Nanobody design against a putative ribonuclease H-like protein from Rosa

The target was a putative ribonuclease H-like domain-containing protein from Rosa, possibly just one domain of it: MRDVSSVMRKRRRLNMLVEIALLSKRLYVYARALKCRKAAREARPWSPPPIGWVKANLDGAFDQHTNCGGLGVIIRDSSGLITGGCCRKVSHVTTPAMVESLAARLACQFAVSHSLAPIIFETDCQKLVKDIMSDEEDASGYGRIVEDISFFQASLPSSYFTHVFRESNSAAHMLAKLALNSSIDLAWRGQIPSSISNYVANHCMN

The starting nanobody, numbered sequentially along its chain, was: QVQLVESGGGLVQAGGSLRLSCAASGSVSSIRFRGWYRQAPGKQRELVAAISRRGRIKYADSVKGRFTLSRDNAKNTVYLQMNSLKPEDTAVYYCNVRTRRSYWGQGTQVTVSS

This is the structural model for those sequences.
């Protein structure tokens, strides 16, 4: 004989779990809709990578008054979901190009550490893309950072750098500015940390 | 623009040693890094060891302490000394030279019997 009290307890618990699941799904759909609507207002929306790939958008923010920089890296999959990222403040930097190259090196280091291949590295600094692809040796501090980037790529056999317009790199830019202005140093995998999620959601990222 | 001549490889018992070499010719001044990759059946190609233009060397964790990468700049040649070989080192080994693109050797089989 089945216990009526046991059946009712199971039904109440199942109803609670369904309600929690529906609420969580509604919150996720709402958050994603806000993100998509803001991105659609951009003149040049960010493009996701092909299925099976991830894309790392990277940017550097430079403060000439303090000789500090902020580095920002956002990793997204083929559906446009953020699956990781990092940001860091750096000091003793003298040019915007140096900060951009440090952001690219950080992106490569992060990708190697988490085995993120195949991967596209995307920057709005066209000079950096050309210098990474150049055959010319450069013994400067900047040139040594470019050599480091190439050497990290040795561990990422299906990787390349590409240029994107600034309008399509705003997520990485916002994270770089956050690192510079708030001295935040983060690295994560999976969903964006709650400490910065409202910042990213409010800017609805390209 | 870059031509590669590989040598070495073969069959060896576990605990044994092999030495691979790869000579590069052509546009060698444009080389960013060079080294060795390997691919076992059903697996993705992985880095074994690479050396940068400035002489910085990187190894896969699985080969650290057993494999040694070296170069002879006068001959434009890199060598991979493989010691204490294990059955899991069995793979096709590819010489690689990276400029703005990668140049690959034909591959040489390394088989480590237990």
């Amino acid at each position: 004989m089945r216990d009526v009290s046991s059946v009712m307890r199971k039904r109440r618990r199942l109803n609670m779990l369904v309600e929690i699941a529906l609420l969580s799904k509604r919150l996720y759909v709402y958050a994603r809709a806000l993100k998509c609507r803001k991105a659609a207002r951009e003149a040049r929306p960010w493009s996701p990578p092909p299925i099976g790939w991830v894309k790392a958008n990277l940017d550097g923010a430079f403060d000439q008054h303090t000789n500090c920089g902020g580095l920002g890296v956002i990793i997204r999959d083929s559906s446009g979901l953020i699956t990781g990222g990092c940001c860091r403040k750096v000091s003793h930097v003298t040019t915007p190009a140096m900060v951009e190259s440090l952001a690219a090196r950080l992106a490569c280091q992060f990708a190697v550490s988490h085995s993120l291949a195949p991967i596209i590295f995307e920057t709005d600094c066209q000079k950096l893309v050309k210098d990474i692809m150049s055959d010319e040796e450069d013994a400067s501090g900047y040139g040594r950072i470019v050599e480091d980037i190439s050497f990290f790529q040795a561990s990422l056999p299906s990787s390349y750098f590409t240029h994107v317009f600034r309008e399509s790199n705003s997520a990485a830019h916002m994270l770089a500015k956050l690192a510079l202005n708030s001295s935040i140093d983060l690295a994560w995998r999976g969903q964006i940390p709650s400490s910065i999620s409202n910042y990213v959601a409010n800017h609805c990222m390209n | 623009q870059v031509q590669l001549v590989e040598s070495g490889g073969g069959l060896v018992q576990a605990g044994g040693s092999l030495r691979l070499s790869c000579a590069a010719s052509g546009s060698v001044s444009s080389i960013r890094f060079r080294g060795w990759y390997r691919q076992a059946p059903g697996k993705q190609r992985e880095l074994v060891a690479a050396i940068s233009r400035r002489g910085r060397i990187k190894y896969a964790d699985s080969v650290k302490g057993r494999f040694t990468l070296s170069r002879d700049n006068a001959k434009n040649t890199v060598y991979l000394q493989m010691n204490s070989l294990k059955p899991e080192d069995t793979a096709v080994y590819y010489c690689n030279v990276r400029t703005r693109r990668s140049y690959w050797g034909q591959g040489t089989q390394v088989t480590v019997s237990s």

All structures and outcomes described here were computed, and none was measured in an experiment.

The first variant changed Arg100 to Ser in CDR3, where the arginine only grazed the target's Met133 and Asp135. Predicted binding was about the same, and the starting design remained the parent. Serine made no lasting contact, which suggested that the long positive side chain had contributed little.

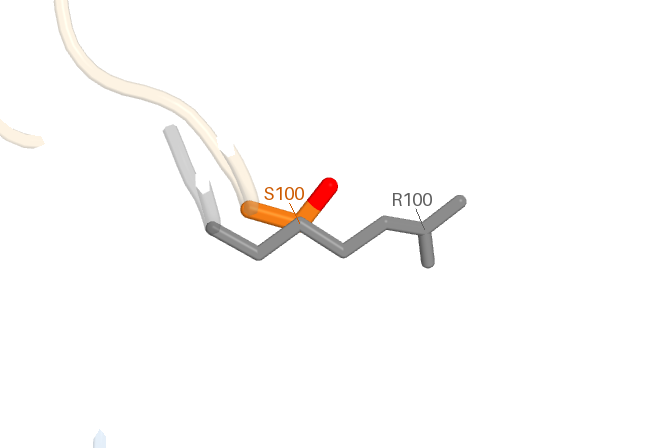
Arg100 to Ser, with no target residue near enough to draw; close-ups show old side chains in gray, new ones in orange and target residues in blue. Dashes in these pictures mark polar contacts in a single prediction; the text counts only contacts that most of the models share.

Three edits then came together: Ser30 to Leu in CDR1, and Ala50 to Val and Ile51 to Val in CDR2. Ser30 lay against the target's Asp135, Ala50 rested on its Phe151, and Ile51 brushed that same ring. The variant underperformed in silico and was dropped. Leu30 and Val50 kept the old partners, while Val51 lost its faint contact. Leucine may have been a poor neighbor for a carboxylate, but no single edit could be blamed.

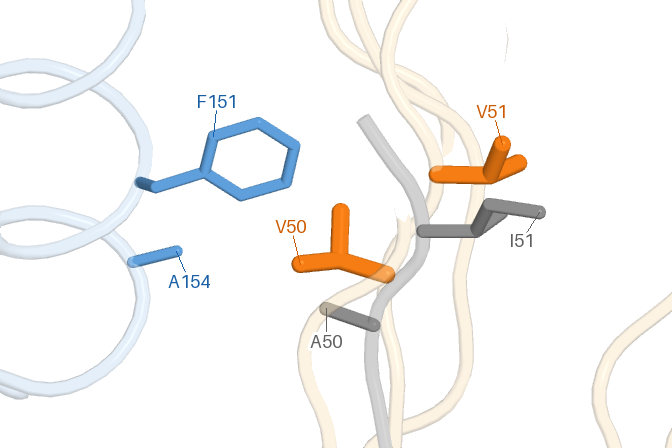
Ala50 to Val and Ile51 to Val, beside the target's Phe151 and Ala154.

Another variant combined Arg32 to Tyr and Phe33 to Gly in CDR1 with Arg98 to Tyr in CDR3. Arg32 hydrogen-bonded to the target backbone at Ile132 and Ser134, Phe33 covered the target's Ser150, Phe151 and Ala154, and Arg98 just reached its Gln153. These edits were predicted to diminish binding sharply and were discarded. No reliable placement of the binder emerged, plausibly because a hydrogen-bond donor and a broad packing surface had gone at once.

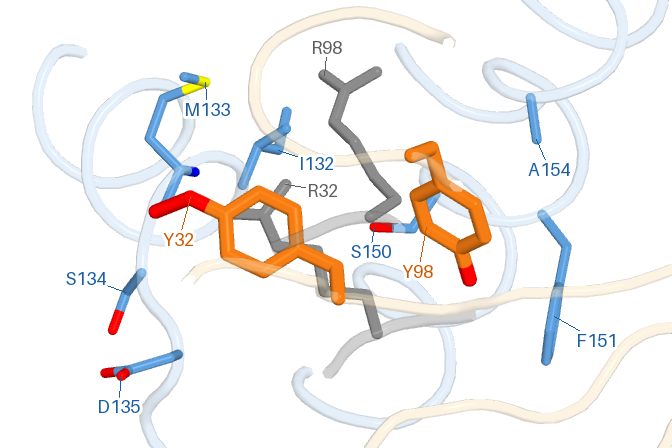
Arg32 to Tyr and Arg98 to Tyr, near the target's Ile132 to Asp135, Ser150, Phe151 and Ala154.

Arg100, still on the fringe of the target's Met133 and Asp135, was next changed to Asp. The modelled interaction got stronger, and this variant became the parent. Asp100 itself only skimmed the target's Met133 and Tyr160, but the binder shifted, and Arg32 and Phe33 both gained contact with the target's Gln153. Since serine had made no difference, the negative charge may have favored this placement indirectly.

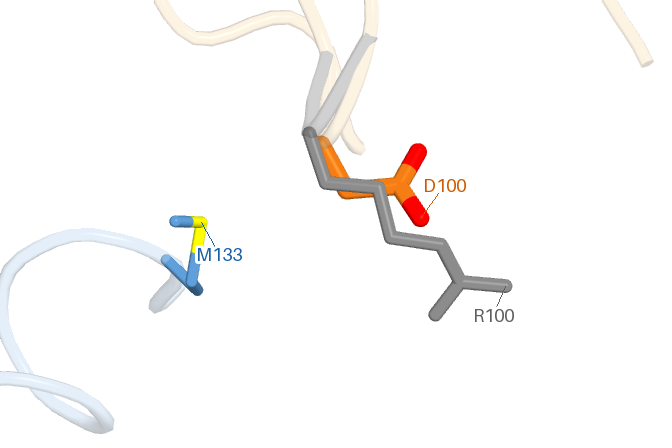
Arg100 to Asp, near the target's Met133.

Ser29 to Ala removed a hydroxyl from a CDR1 residue that hardly met the target's Asp135. This was expected to hurt badly, so Ser29 stayed. Alanine had no stable partner, the binder moved, and Arg32 lost its contacts with the target's Met133, Ser150 and Gln153. The serine's own contact could not explain so large a loss; it may have helped shape the loop.

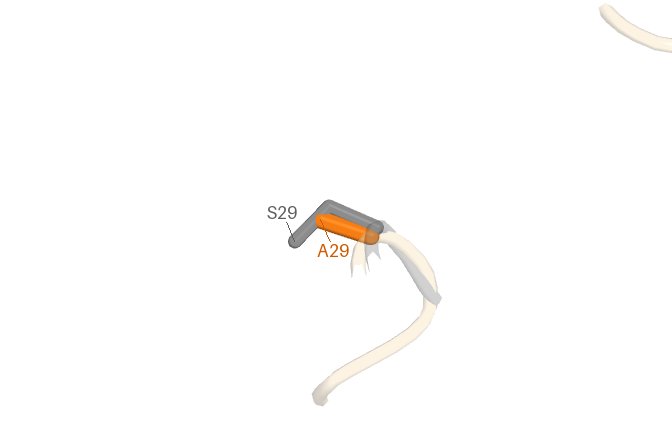
Ser29 to Ala, with no target residue within drawing range.

In CDR3, Ser102 to Asp replaced a residue that hydrogen-bonded to the backbone of the target's Pro157. The modelled interaction got weaker, and the edit was set aside. Asp102 made only glancing contact with the target's Tyr160, and in the shifted complex Arg98 also lost its bond to Pro157. In this parent, the carboxylate apparently found nothing to replace those bonds.

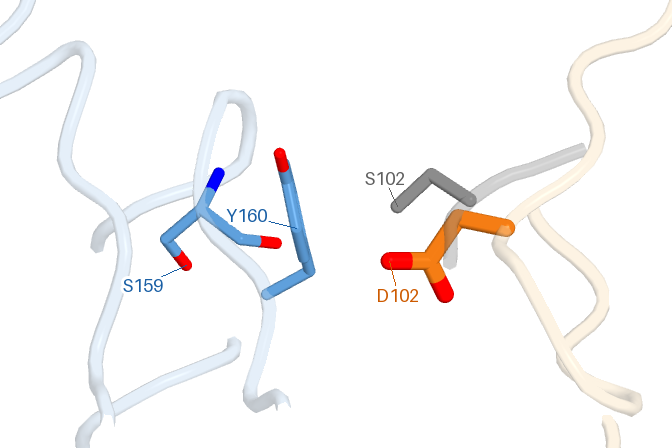
Ser102 to Asp, beside the target's Ser159 and Tyr160.

Arg32 to Ile came next. The arginine now lay along the target's Ile132 and Met133 and hydrogen-bonded to the Ile132 backbone, Ser150 and Gln153. The variant underperformed heavily in silico and was not kept. Isoleucine retained only the packing against Met133, so the position probably needed a polar tip as well as a hydrocarbon stem.

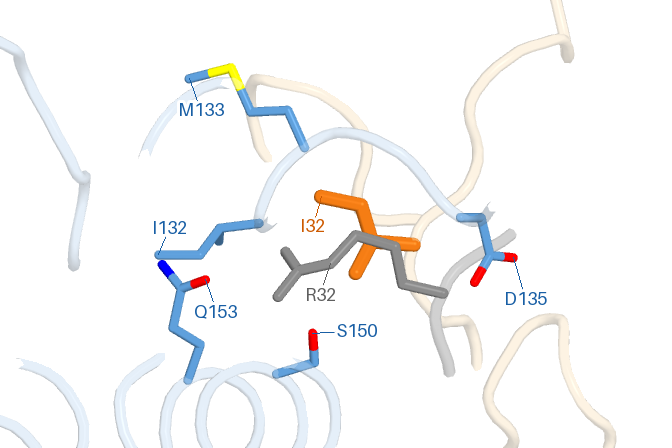
Arg32 to Ile, among the target's Ile132, Met133, Asp135, Ser150 and Gln153.

Phe33 to Asn was paired with Asp100 back to Arg. Phe33 sat against the target's Ser150, Gln153 and Ala154, while Asp100 was at the edge of its Met133 and Tyr160. The pair was predicted to diminish binding greatly, leaving the parent unchanged. Asn33 hydrogen-bonded to the target's Ser150 and Arg100 formed a salt bridge with its Asp135, but the binder shifted and Arg32 let go of Met133 and Gln153. The new polar bonds apparently did not make up for the disturbed fit.

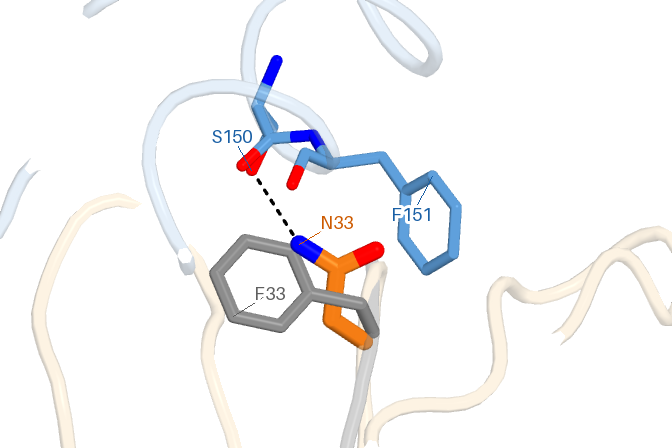
Phe33 to Asn, beside the target's Ser150 and Phe151.

Phe33 to Arg, Ser52 to Ile and Ser102 to Asp were then made together. Phe33 covered the same patch as before, Ser52 in CDR2 hydrogen-bonded to the target's Glu147 and touched its Phe151, and Ser102 bonded to its Pro157 backbone. The combination outperformed the parent in silico and replaced it. Arg33 rested on the target's Ala154, Ile52 lay against Phe151, and Asp102 hydrogen-bonded to Tyr160. As the binder shifted, Arg32 gave up several hydrogen bonds, while Arg53 gained bonds to the target backbone at Asp131 and Glu136. Isoleucine is a natural partner for an aromatic ring, but the credit belonged to the set. Asp102 alone had been expected to hurt, so its effect may have depended on the other edits.

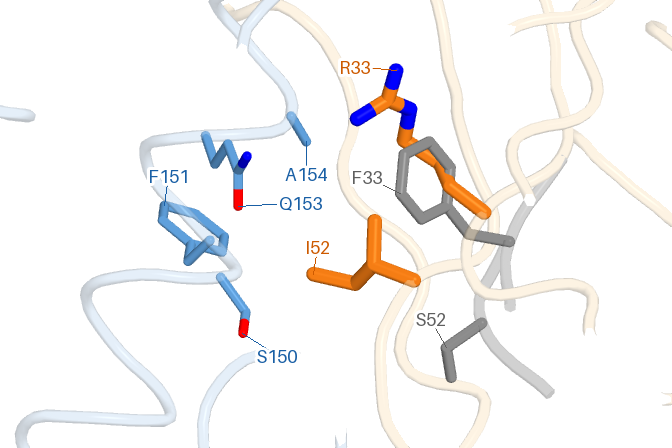
Phe33 to Arg and Ser52 to Ile, near the target's Ser150, Phe151, Gln153 and Ala154.

Ser30 to Gly altered a CDR1 residue that by now had no regular contact with the target. The modelled interaction was essentially unchanged, and the parent was retained. Glycine touched nothing either, consistent with a position outside the interface.

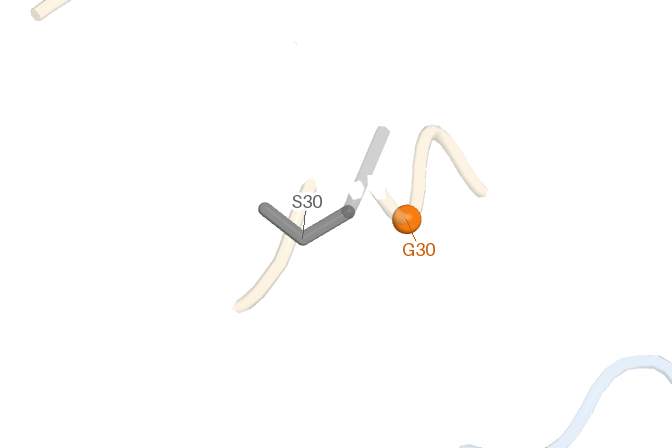
Ser30 to Gly, with no target residue close enough to appear.

The next variant carried Arg53 to Leu and Arg54 to Gly in CDR2, plus Asp102 to Leu. Arg53 bonded to the target backbone at Asp131, Ser134 and Glu136, both arginines formed salt bridges with its Glu147, and Arg54 formed another with Glu137. Asp102 bonded to the target's Tyr160. The edits were predicted to diminish binding severely and were abandoned. The binder took a different position, with Leu53 and Gly54 scarcely reaching the target's Glu137 and Leu102 on its Ala154. Losing both positive charges opposite an acidic patch was the likeliest cause.

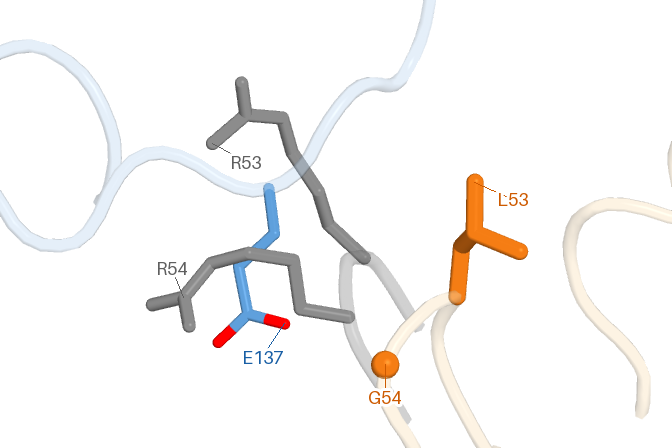
Arg53 to Leu and Arg54 to Gly, near the target's Glu137.

Lys58 to Phe changed a CDR2 residue that lay across the target's Phe151 and hydrogen-bonded to its backbone and to Ser155. The modelled interaction became much weaker, so lysine stayed. Phe58 still packed against Phe151 but could form neither bond, suggesting that the amino group mattered more than an added ring.

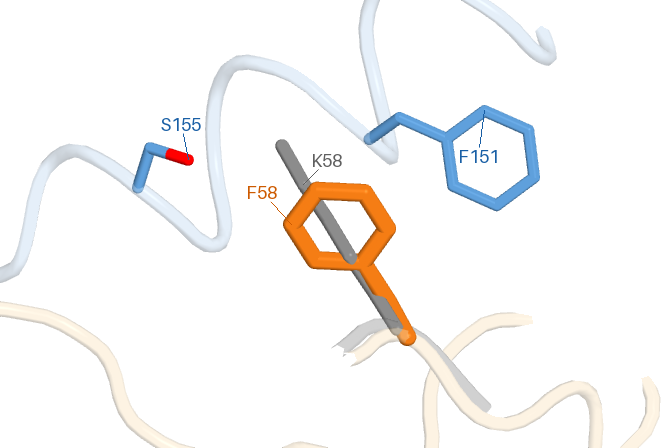
Lys58 to Phe, beside the target's Phe151 and Ser155.

Arg54 to Phe and Arg56 to Val in CDR2 were combined with Asp100 to Ser. Arg54 contacted the target's Asp135 and bridged its Glu137 and Glu147, whereas Arg56 and Asp100 only brushed Phe151 and Tyr160, respectively. This variant underperformed by a wide margin in silico and was dropped. Phe54 lay among the target's Glu136, Glu137 and Glu147 with no charge to offer, Val56 and Ser100 made no lasting contact, and Arg53 lost its salt bridge too. The missing charge pairs probably accounted for much of the loss.

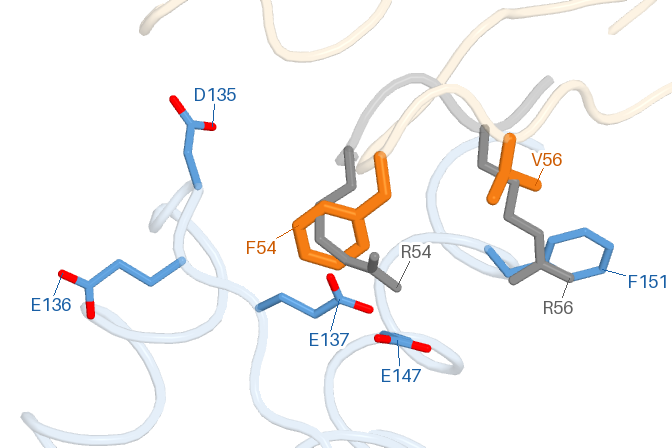
Arg54 to Phe and Arg56 to Val, near the target's Asp135, Glu136, Glu137, Glu147 and Phe151.

Arg33 to His came with Arg56 to Trp. Arg33 rested on the target's Ala154, and Arg56 grazed its Phe151. The pair was predicted to boost binding, and the variant became the parent. His33 kept the Ala154 contact, while Trp56 only just reached the target's Glu147. Elsewhere, framework Arg45 met the target's Pro157, Arg98 gained contacts with Gln153, and Asp102 lost its bond to Tyr160. The edited residues' own contacts did not explain the gain.

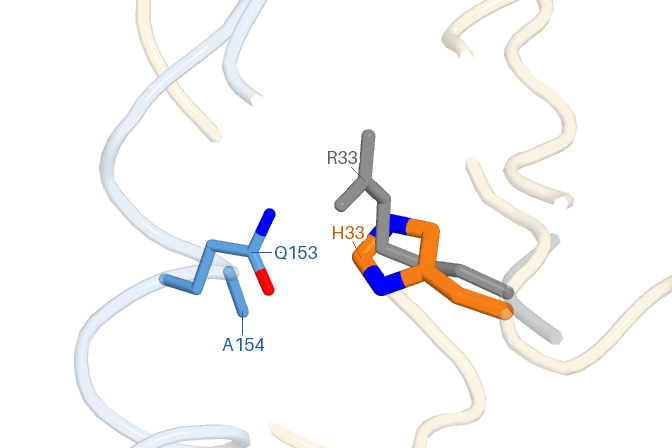
Arg33 to His, beside the target's Gln153 and Ala154.

Arg101 to Tyr replaced a CDR3 side chain that lay against the target's Tyr160. The edit was expected to hurt and was not carried forward. Tyr101 found no consistent partner, and Leu47 and Arg98 lost packing against the target's Ala154 and Gln153. A flexible, positive side chain may have fitted the tyrosine ring better than another aromatic did.

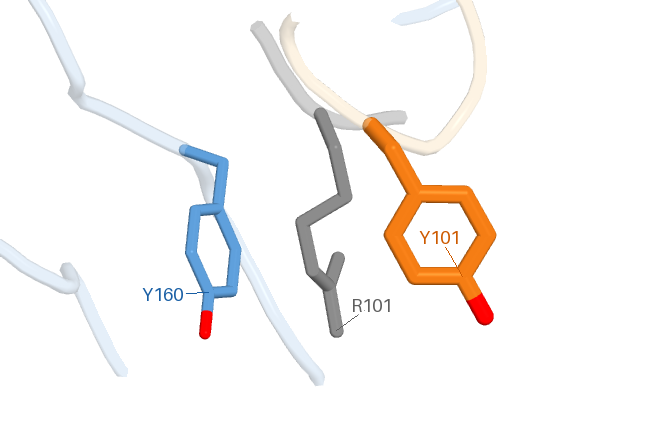
Arg101 to Tyr, near the target's Tyr160.

Arg32 to Tyr was then joined with Lys58 to Arg. Arg32 touched the target's Met133 and bonded to its Gln153, while Lys58 held Phe151 and Ser155. The modelled interaction weakened, and the parent stood. Arg58 reproduced the lysine's contacts, but Tyr32 kept only Met133, and Arg53 lost packing against the target's Glu147 and Ser150. This pointed toward position 32, although the two edits were not separated.

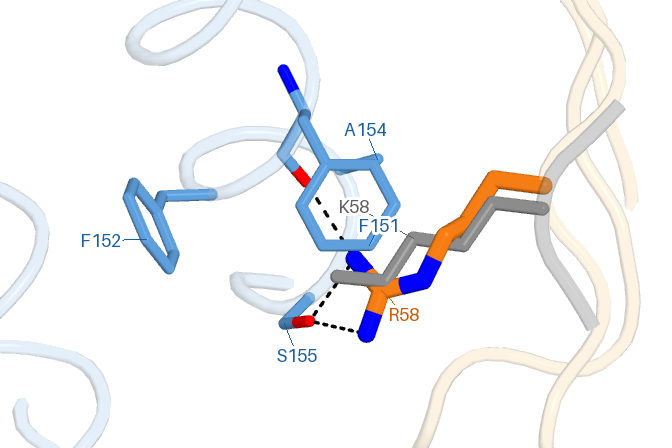
Lys58 to Arg, beside the target's Phe151, Phe152, Ala154 and Ser155.

Arg53 to Glu was combined with Trp56 to His. Arg53 bonded to the target backbone at Asp131, Ile132, Ser134 and Glu136 and paired with its Glu147, which Trp56 barely reached. The variant was expected to hurt substantially and was discarded. His56 gained a hydrogen bond to Glu147, but Glu53 merely touched the target's Met133, and Arg54 lost its salt bridges. A carboxylate cannot donate hydrogen bonds to backbone carbonyls and was probably repelled by the nearby acids.

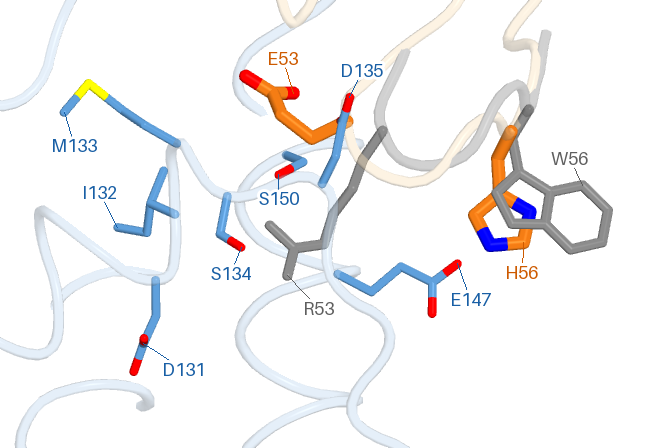
Arg53 to Glu and Trp56 to His, near the target's Asp131 to Asp135, Glu147 and Ser150.

The best design overall carried Phe33 to His, Ser52 to Ile, Arg56 to Trp, Arg100 to Asp and Ser102 to Asp. It far outperformed the starting nanobody in silico, with a confidently predicted interface. Its sequence was: QVQLVESGGGLVQAGGSLRLSCAASGSVSSIRHRGWYRQAPGKQRELVAAIIRRGWIKYADSVKGRFTLSRDNAKNTVYLQMNSLKPEDTAVYYCNVRTDRDYWGQGTQVTVSS

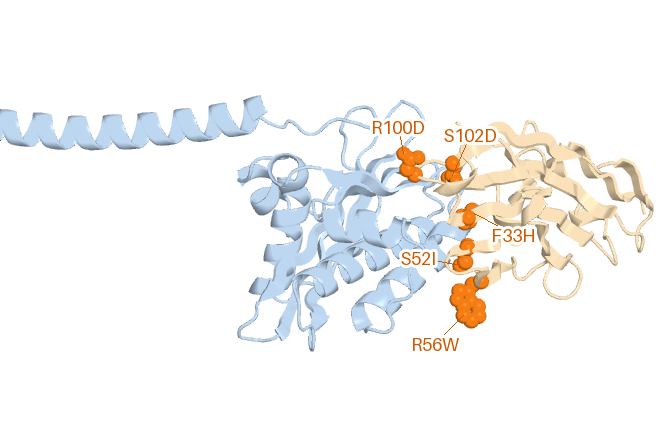
The whole final complex, with the target in pale blue, the binder in pale orange and the side chains that differ from the start as orange spheres.

The predictions favored arginines at binder positions 53 and 54, facing the target's Asp131 to Glu137 stretch and Glu147, where they supplied backbone hydrogen bonds and salt bridges. They also favored long hydrogen-bond donors that could pack, with Arg32 at the target's Met133 and Gln153, and Lys58 at its Phe151 and Ser155. Ile52 gave Phe151 a nonpolar partner, while His33, Tyr37 and Leu47 surrounded Ala154. Along the target's Leu156 to Tyr160, Arg98 and Asp102 supplied hydrogen bonds, Arg101 lay against Tyr160, and framework residues including Trp104 covered Pro157. Ser29 and Asp100 were favored for reasons their contacts left unclear. The predictions argued against variants with neutral or acidic residues at 53 or 54, purely hydrophobic side chains at 32 or 58, and tyrosine at 101.